Designing a Nanobody Against a Cytoplasmic Protein from Pseudomonadota

The starting design is a 126-residue nanobody that rests mainly through its CDR3 loop on a cytoplasmic protein from Pseudomonadota, with CDR2 alongside. All structures and binding changes here come from computation, and none has been checked by experiment.

Target sequence: MPIFRLTIRHDDQLLGHFESDLPAALQAIRKIAASLSASGYSLDLLVAHSERRLLETGPDGVRMISREPLFAPAPLEQYLDSAP

Starting design: EVQLLESGGGLVQAGDSLRLSCAASGRTSSLAAAGWFRQAPGKEREFVAAIRWGTGNTYYADSVKGRFTISRDNAKNTVYLQMNSLKPEDTAIYYCAAKVYFSRSLYRYQGSYKYWGQGTQVTVSS

Backbone model:
């Protein structure tokens, strides 16, 4: 299941991002991105199809400490213009 | 849906000026930006200029800075490209384009533009 991250900037200043891996993630991002673009913000979409796992080795074996999604740039229009 | 219609192209001499127009119709309130690209024979289509639909911020390719001006008439939903001090290397088909989402890193990339006109030929003779 991919994770989507919409990065939000204004006047070259990073303000934050919206992330979702829910089934309706692209639908939500489409609405948010359209509204923010109309209000003068700059947007970039990143998608993570895979993850890097951070593991800890101990006497009783290997434990997974965390998941790190591997985000890569994605064209907004490719993902948002083709969705119903 | 947005339709774009270019006009104003033609044959001029080096040093002349031309103004291109791009009339937008349909759901133009959904646009975040509009701009111009050009394609010379045997070359890839390249970014020329863009303007933010709401804020009016403008962006230019280095090759046209100081000579070309992009502007927008809010009442007519029309984008203009004023081309001054034209050179033979400005010869190209000029395309109007528009997009719904704005990215500072992608506004020069033609693949980020959803709507396109059919193009207008500008030919600059020496």
């Amino acid at each position: 299941m991919p994770i989507f991250r919409l990065t939000i900037r204004h006047d070259d200043q990073l303000l934050g991002h919206f992330e979702s891996d829910l089934p309706a993630a692209l639908q939500a991002i489409r609405k948010i991105a359209a509204s923010l673009s109309a209000s003068g913000y700059s947007l970039d979409l990143l998608v993570a199809h895979s993850e890097r796992r951070l593991l800890e080795t101990g006497p009783d074996g290997v434990r997974m400490i965390s998941r790190e999604p591997l985000f890569a740039p994605a064209p907004l229009e490719q993902y948002l213009d083709s969705a119903p | 849906e947005v339709q774009l219609l270019e006009s104003g192209g033609g044959l001029v001499q080096a040093g002349d000026s031309l103004r291109l127009s791009c009339a937008a119709s349909g759901r133009t309130s959904s646009l975040a930006a509009a701009g111009w690209f050009r394609q010379a024979p045997g070359k890839e289509r390249e970014f020329v200029a863009a303007i933010r639909w709401g804020t009016g911020n403008t962006y230019y390719a280095d090759s046209v800075k100081g000579r070309f001006t992009i502007s927008r008439d809010n009442a007519k939903n029309t984008v203009y490209l004023q081309m001054n001090s034209l050179k033979p290397e400005d010869t190209a088909i000029y395309y109007c384009a528009a997009k719904v989402y704005f990215s500072r890193s992608l506004y020069r990339y033609q693949g980020s533009y959803k709507y396109w006109g059919q193009g207008t030929q500008v030919t600059v003779s020496s």

Numbering is sequential along each chain, not an antibody scheme. In CDR3, Tyr101 lies against the target's helices, Phe102 pairs backbones with target Leu43, and Ser103 and Ser105 hydrogen-bond to target Asp44. Binder Lys99, Arg104 and Lys114 form salt bridges with target Glu77, Asp12 and Asp81, respectively. Each trial alters the template, the best binder so far.

Trial 1. Binder Thr55 in CDR2 grazes target Gly40, while Arg104 pairs with target Asp12 and bonds through its backbone to Ser42. What follows from changing threonine 55 to valine and arginine 104 to leucine? Prediction: The variant binds more weakly, with no reliable pose. Leucine cannot form the salt bridge, a possible cause, though the substitutions are not tested separately.

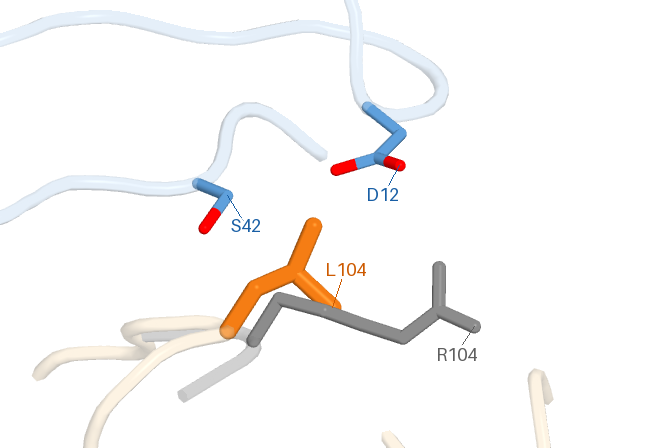
Arginine 104 to leucine near target Asp12 and Ser42, with the old side chain gray, the new one orange and target residues blue. Dashes in these pictures mark polar contacts in a single prediction; the text goes by what most predictions agree on, which may be fewer bonds.

Trial 2. Binder Tyr101 contacts target Ala33, Ala34, Leu76, Glu77 and Leu80, and Arg104 still meets Asp12. What about tyrosine 101 to tryptophan with arginine 104 to glycine? Prediction: Affinity decreases, and the placement is uncertain. The larger ring may fit poorly, or the missing positive charge may matter.

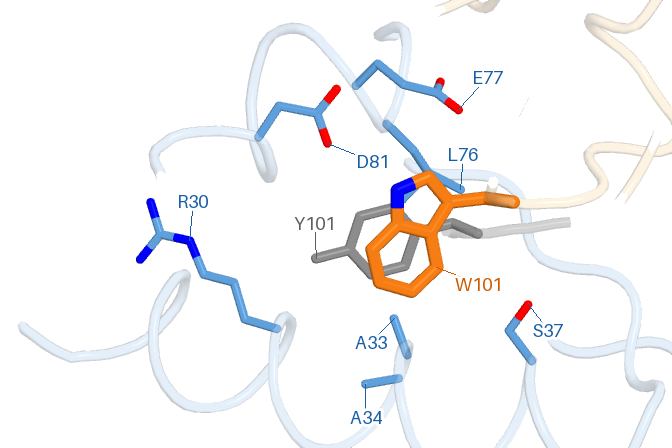
Tyrosine 101 to tryptophan near target Ala33, Ala34, Leu76 and Glu77.

Trial 3. Binder Val100 in CDR3 only brushes target Ser37. What does valine 100 to arginine do? Prediction: The design binds more tightly and becomes the template. Arg100 forms a salt bridge with target Asp81, suggesting that a long, positive side chain reaches acidic surface that valine cannot.

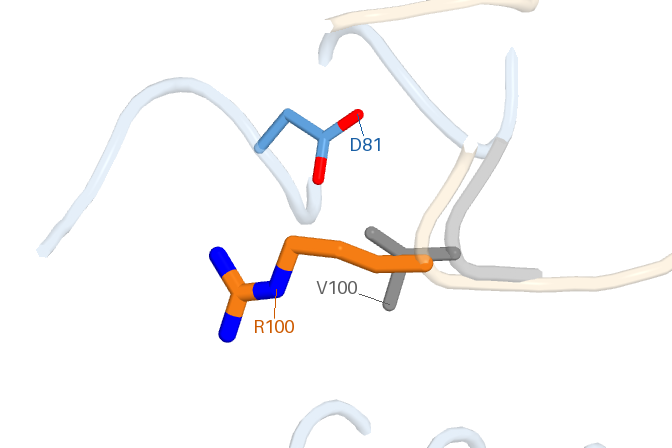
Valine 100 to arginine beside target Asp81.

Trial 4. Binder Lys99 pairs with target Glu77. How does lysine 99 to alanine fare? Prediction: Affinity is about the same, so the template stays. Alanine scarcely reaches Glu77, but Arg100 takes over the salt bridge, which may offset the loss.

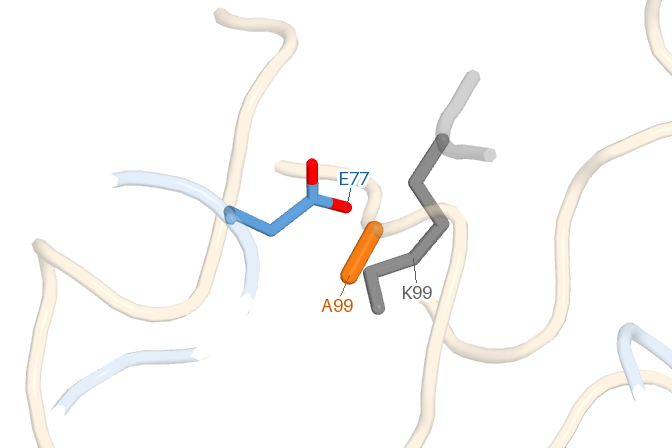
Lysine 99 to alanine beside target Glu77.

Trial 5. Binder Gly54 in CDR2 skims target Ala38, and Lys99 retains its bridge to Glu77. What if glycine 54 to arginine accompanies lysine 99 to alanine? Prediction: Affinity increases, and both substitutions enter the template. The pose shifts, with Arg54 lying against Ala38 and hydrogen-bonding to its backbone, while binder Arg52 loses some contacts. Since Ala99 alone changes little, the gain probably comes from Arg54, whose side chain suits exposed backbone oxygens.

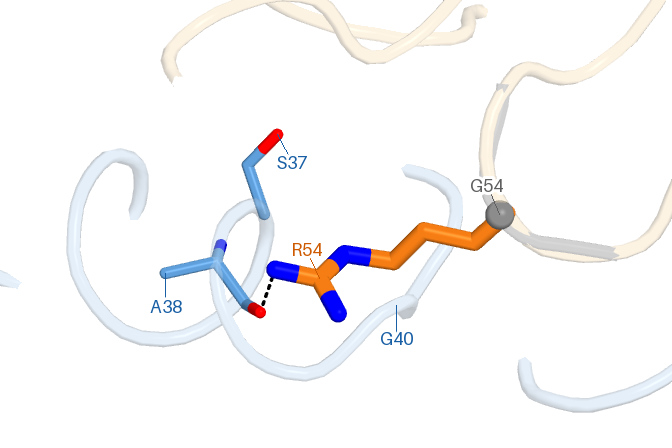
Glycine 54 to arginine near target Ser37, Ala38 and Gly40, with the old binder laid onto the new pose.

Trial 6. In CDR3, Tyr109 rests on target Pro75, and Ser112 lightly touches Pro75 and Glu77. What comes of tyrosine 109 to isoleucine and serine 112 to isoleucine? Prediction: Binding is much weaker. Ile112 meets Pro75, but Ile109 has no lasting contact, and binder Arg100 and Tyr101 lose packing against Glu77. The new shapes may unsettle the loop.

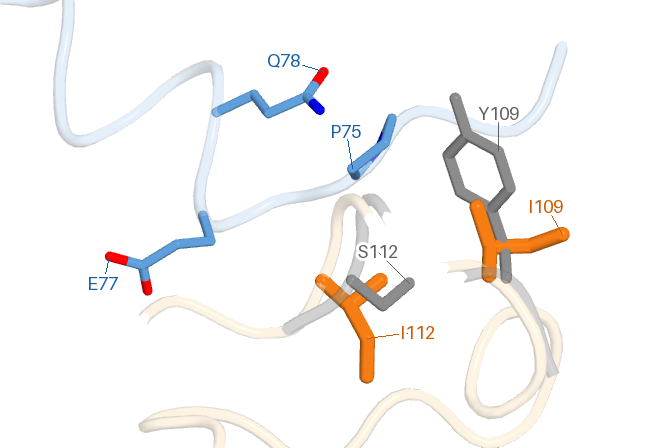
Tyrosine 109 and serine 112, each to isoleucine, near target Pro75, Glu77 and Gln78.

Trial 7. Binder Tyr101 now touches target Ala33, Ser37, Leu76, Glu77 and Leu80, while Ser112 skims Pro75 and Glu77. How do tyrosine 101 to threonine and serine 112 to histidine compare? Prediction: Affinity decreases sharply, and no dependable pose emerges. Threonine may be too small to cover the helices, or histidine too bulky for its place.

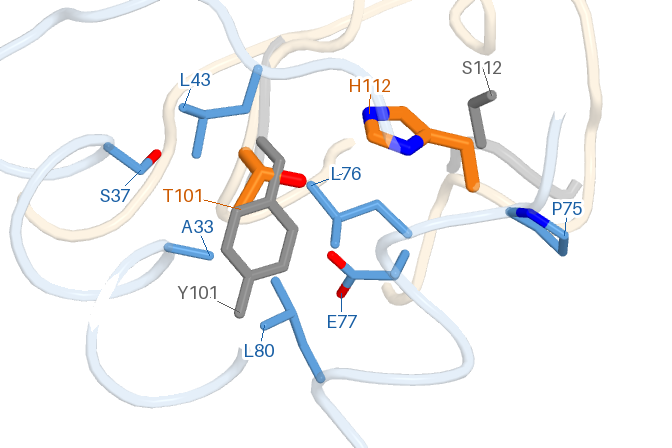
Tyrosine 101 to threonine and serine 112 to histidine near target Ala33, Pro75, Leu76, Glu77 and Leu80.

Trial 8. Binder Ser105 bonds to target Asp44 through both side chain and backbone, and Ser112 sits near Pro75 and Glu77. What happens with serine 105 to tyrosine and serine 112 to leucine? Prediction: The variant binds far more weakly, without a trustworthy pose. Either larger residue could crowd the interface, and tyrosine probably cannot reproduce serine's short hydrogen bond.

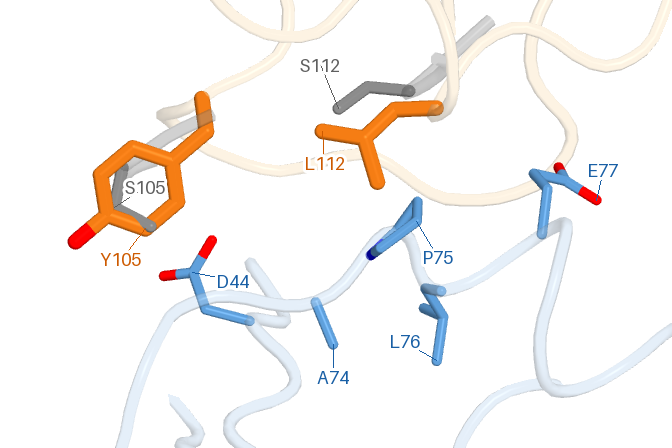
Serine 105 to tyrosine and serine 112 to leucine near target Asp44, Pro75 and Glu77.

Trial 9. Binder Arg52 bonds to the backbone of target Gly40, while Lys114 lies against Glu77 and pairs with Asp81. What is the effect of arginine 52 to isoleucine with lysine 114 to glycine? Prediction: Affinity drops steeply. Ile52 merely grazes Gly40, and Gly114 hardly reaches Glu77. Losing the hydrogen bond, the salt bridge or both could account for it.

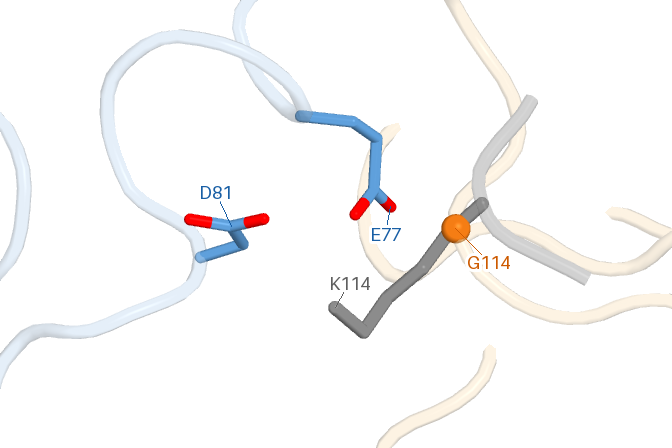
Lysine 114 to glycine near target Glu77 and Asp81.

Trial 10. The template keeps Arg52 on target Gly40 and Tyr101 against the helices. What if arginine 52 to isoleucine comes with tyrosine 101 to phenylalanine? Prediction: Affinity is essentially unchanged, and neither substitution is kept. Phe101 preserves most ring contacts, while binder Asn57 and Tyr59 gain hydrogen bonds to target Asp11 and Asp12, respectively. The tyrosine hydroxyl seems dispensable, and the tolerance of Ile52 here casts suspicion on Gly114 in trial 9.

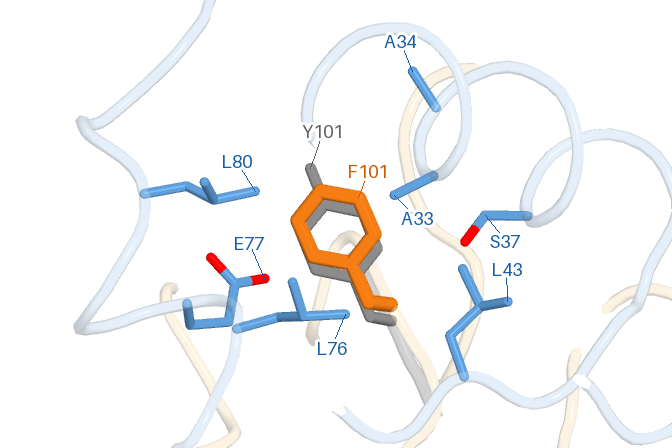
Tyrosine 101 to phenylalanine near target Ala33, Leu76, Glu77 and Leu80.

Trial 11. Binder Arg100 forms a salt bridge with target Glu77, and Lys114 forms one with Asp81. Where do arginine 100 to alanine and lysine 114 to serine lead? Prediction: The design binds more weakly. Ala100 keeps backbone bonds to target Ser37 and Glu77, and Ser114 hydrogen-bonds to Glu77, but these neutral contacts apparently cannot replace the charge pairs.

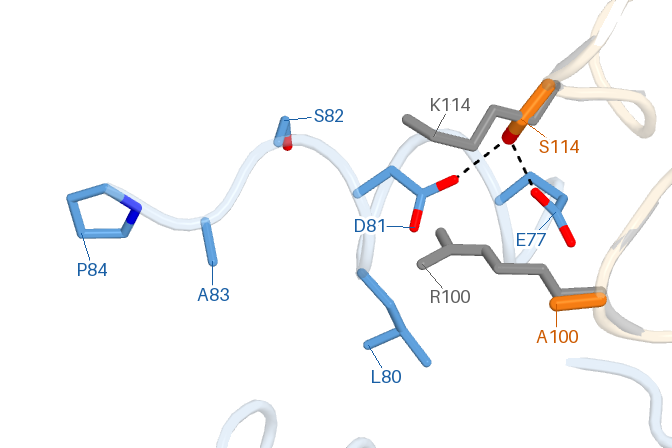
Arginine 100 to alanine and lysine 114 to serine near target Glu77, Leu80 and Asp81.

Trial 12. Binder Arg100 engages target Glu77, while Ser103 hydrogen-bonds to Asp44. What results from arginine 100 to lysine and serine 103 to aspartate? Prediction: Affinity decreases greatly, and the pose is doubtful. Asp103 would plausibly repel Asp44, although lysine may also be a poor stand-in for arginine.

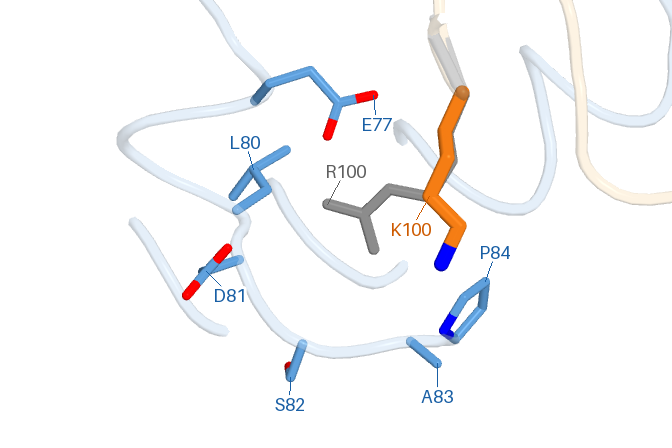
Arginine 100 to lysine near target Glu77 and Asp81, with the variant laid onto the earlier design's pose.

Trial 13. Binder Arg100 both packs against and pairs with target Glu77. What does arginine 100 to valine, restoring the original residue, do? Prediction: Binding is much weaker. The backbone bonds to target Ser37 and Glu77 survive, but the side-chain packing and salt bridge vanish. This lone substitution shows that the modelled affinity depends on the arginine side chain.

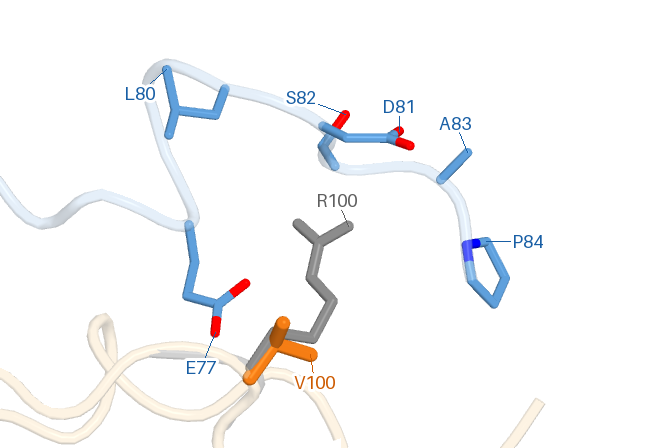
Arginine 100 to valine near target Glu77, Leu80 and Asp81.

Trial 14. In CDR2, Arg52 bonds to the backbone of target Gly40, and Trp53 makes no lasting target contact. How do arginine 52 to methionine and tryptophan 53 to leucine fare? Prediction: The design binds more tightly, and both substitutions join the template. Met52 only brushes target Gly40, Tyr41 and Ser42, and Leu53 stays clear, but binder Arg54 and Thr55 now rest on Gly40. The loop may settle better, though the new side chains' own contacts do not explain the gain.

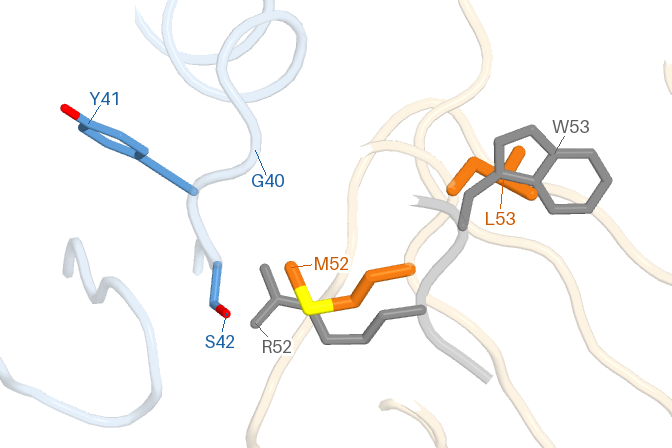
Arginine 52 to methionine and tryptophan 53 to leucine near target Gly40, Tyr41 and Ser42.

Trial 15. Binder Ala32 in CDR1 grazes target Ser37, and Gly111 in CDR3 skims Pro75, Glu77 and Gln78. What about alanine 32 to serine with glycine 111 to asparagine? Prediction: Affinity holds roughly level, and the template stays. Ser32 bonds to the backbone of Ser37 and Asn111 lies against Pro75 and Gln78, but binder Arg100 loses its bond to Ser37, perhaps cancelling the gains.

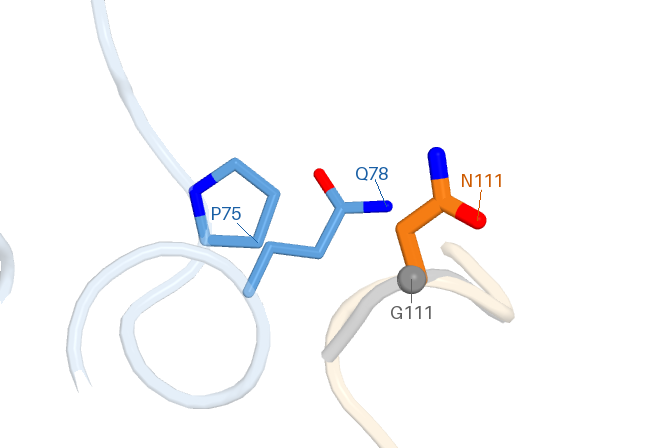
Glycine 111 to asparagine near target Pro75 and Gln78.

Trial 16. Binder Arg104 lies against target Arg9 and pairs with Asp12, while Ser105 bonds to Asp44. What follows from arginine 104 to serine and serine 105 to arginine? Prediction: Affinity falls sharply. Ser104 bonds to target Ser42, but the Asp12 salt bridge and the Asp44 hydrogen bonds from these positions disappear. Arg105 also approaches target Arg9, so like charges probably add to the cost.

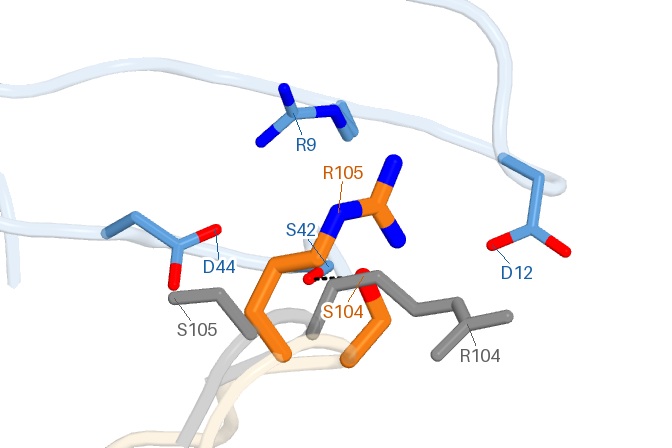
Arginine 104 to serine and serine 105 to arginine near target Arg9, Asp12, Ser42 and Asp44.

The best design overall comes from trial 14 and carries Met52, Leu53, Arg54, Ala99 and Arg100. It is predicted to bind far more tightly than the start, with moderate confidence in the modelled interface.

Final design: EVQLLESGGGLVQAGDSLRLSCAASGRTSSLAAAGWFRQAPGKEREFVAAIMLRTGNTYYADSVKGRFTISRDNAKNTVYLQMNSLKPEDTAIYYCAAARYFSRSLYRYQGSYKYWGQGTQVTVSS

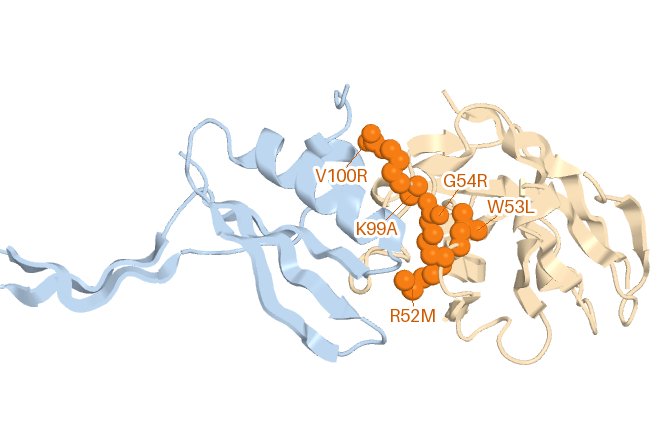
The final complex, with the target pale blue, the binder pale orange and side chains that differ from the start as orange spheres.

The predictions favor a binder that brings positive charges to this target's acidic residues: Arg100 to Glu77, the best-supported case, along with Arg104 to Asp12 and Lys114 to Asp81. They favor tyrosine or phenylalanine at binder position 101 against target Ala33, Leu76 and Leu80, and small serines at 103 and 105 facing target Asp44, beside the backbone pairing of binder Phe102 with target Leu43. In CDR2, they favor Arg54 against target Ala38, with Met52 and Leu53 as a pair.

The predictions disfavor removing the charges at binder positions 100, 104 and 114, placing an acid opposite target Asp44 or a positive charge at 105 near target Arg9, and enlarging binder Ser105 or Ser112. Apart from position 100, these cautions rest on paired substitutions, so each residue's share remains uncertain.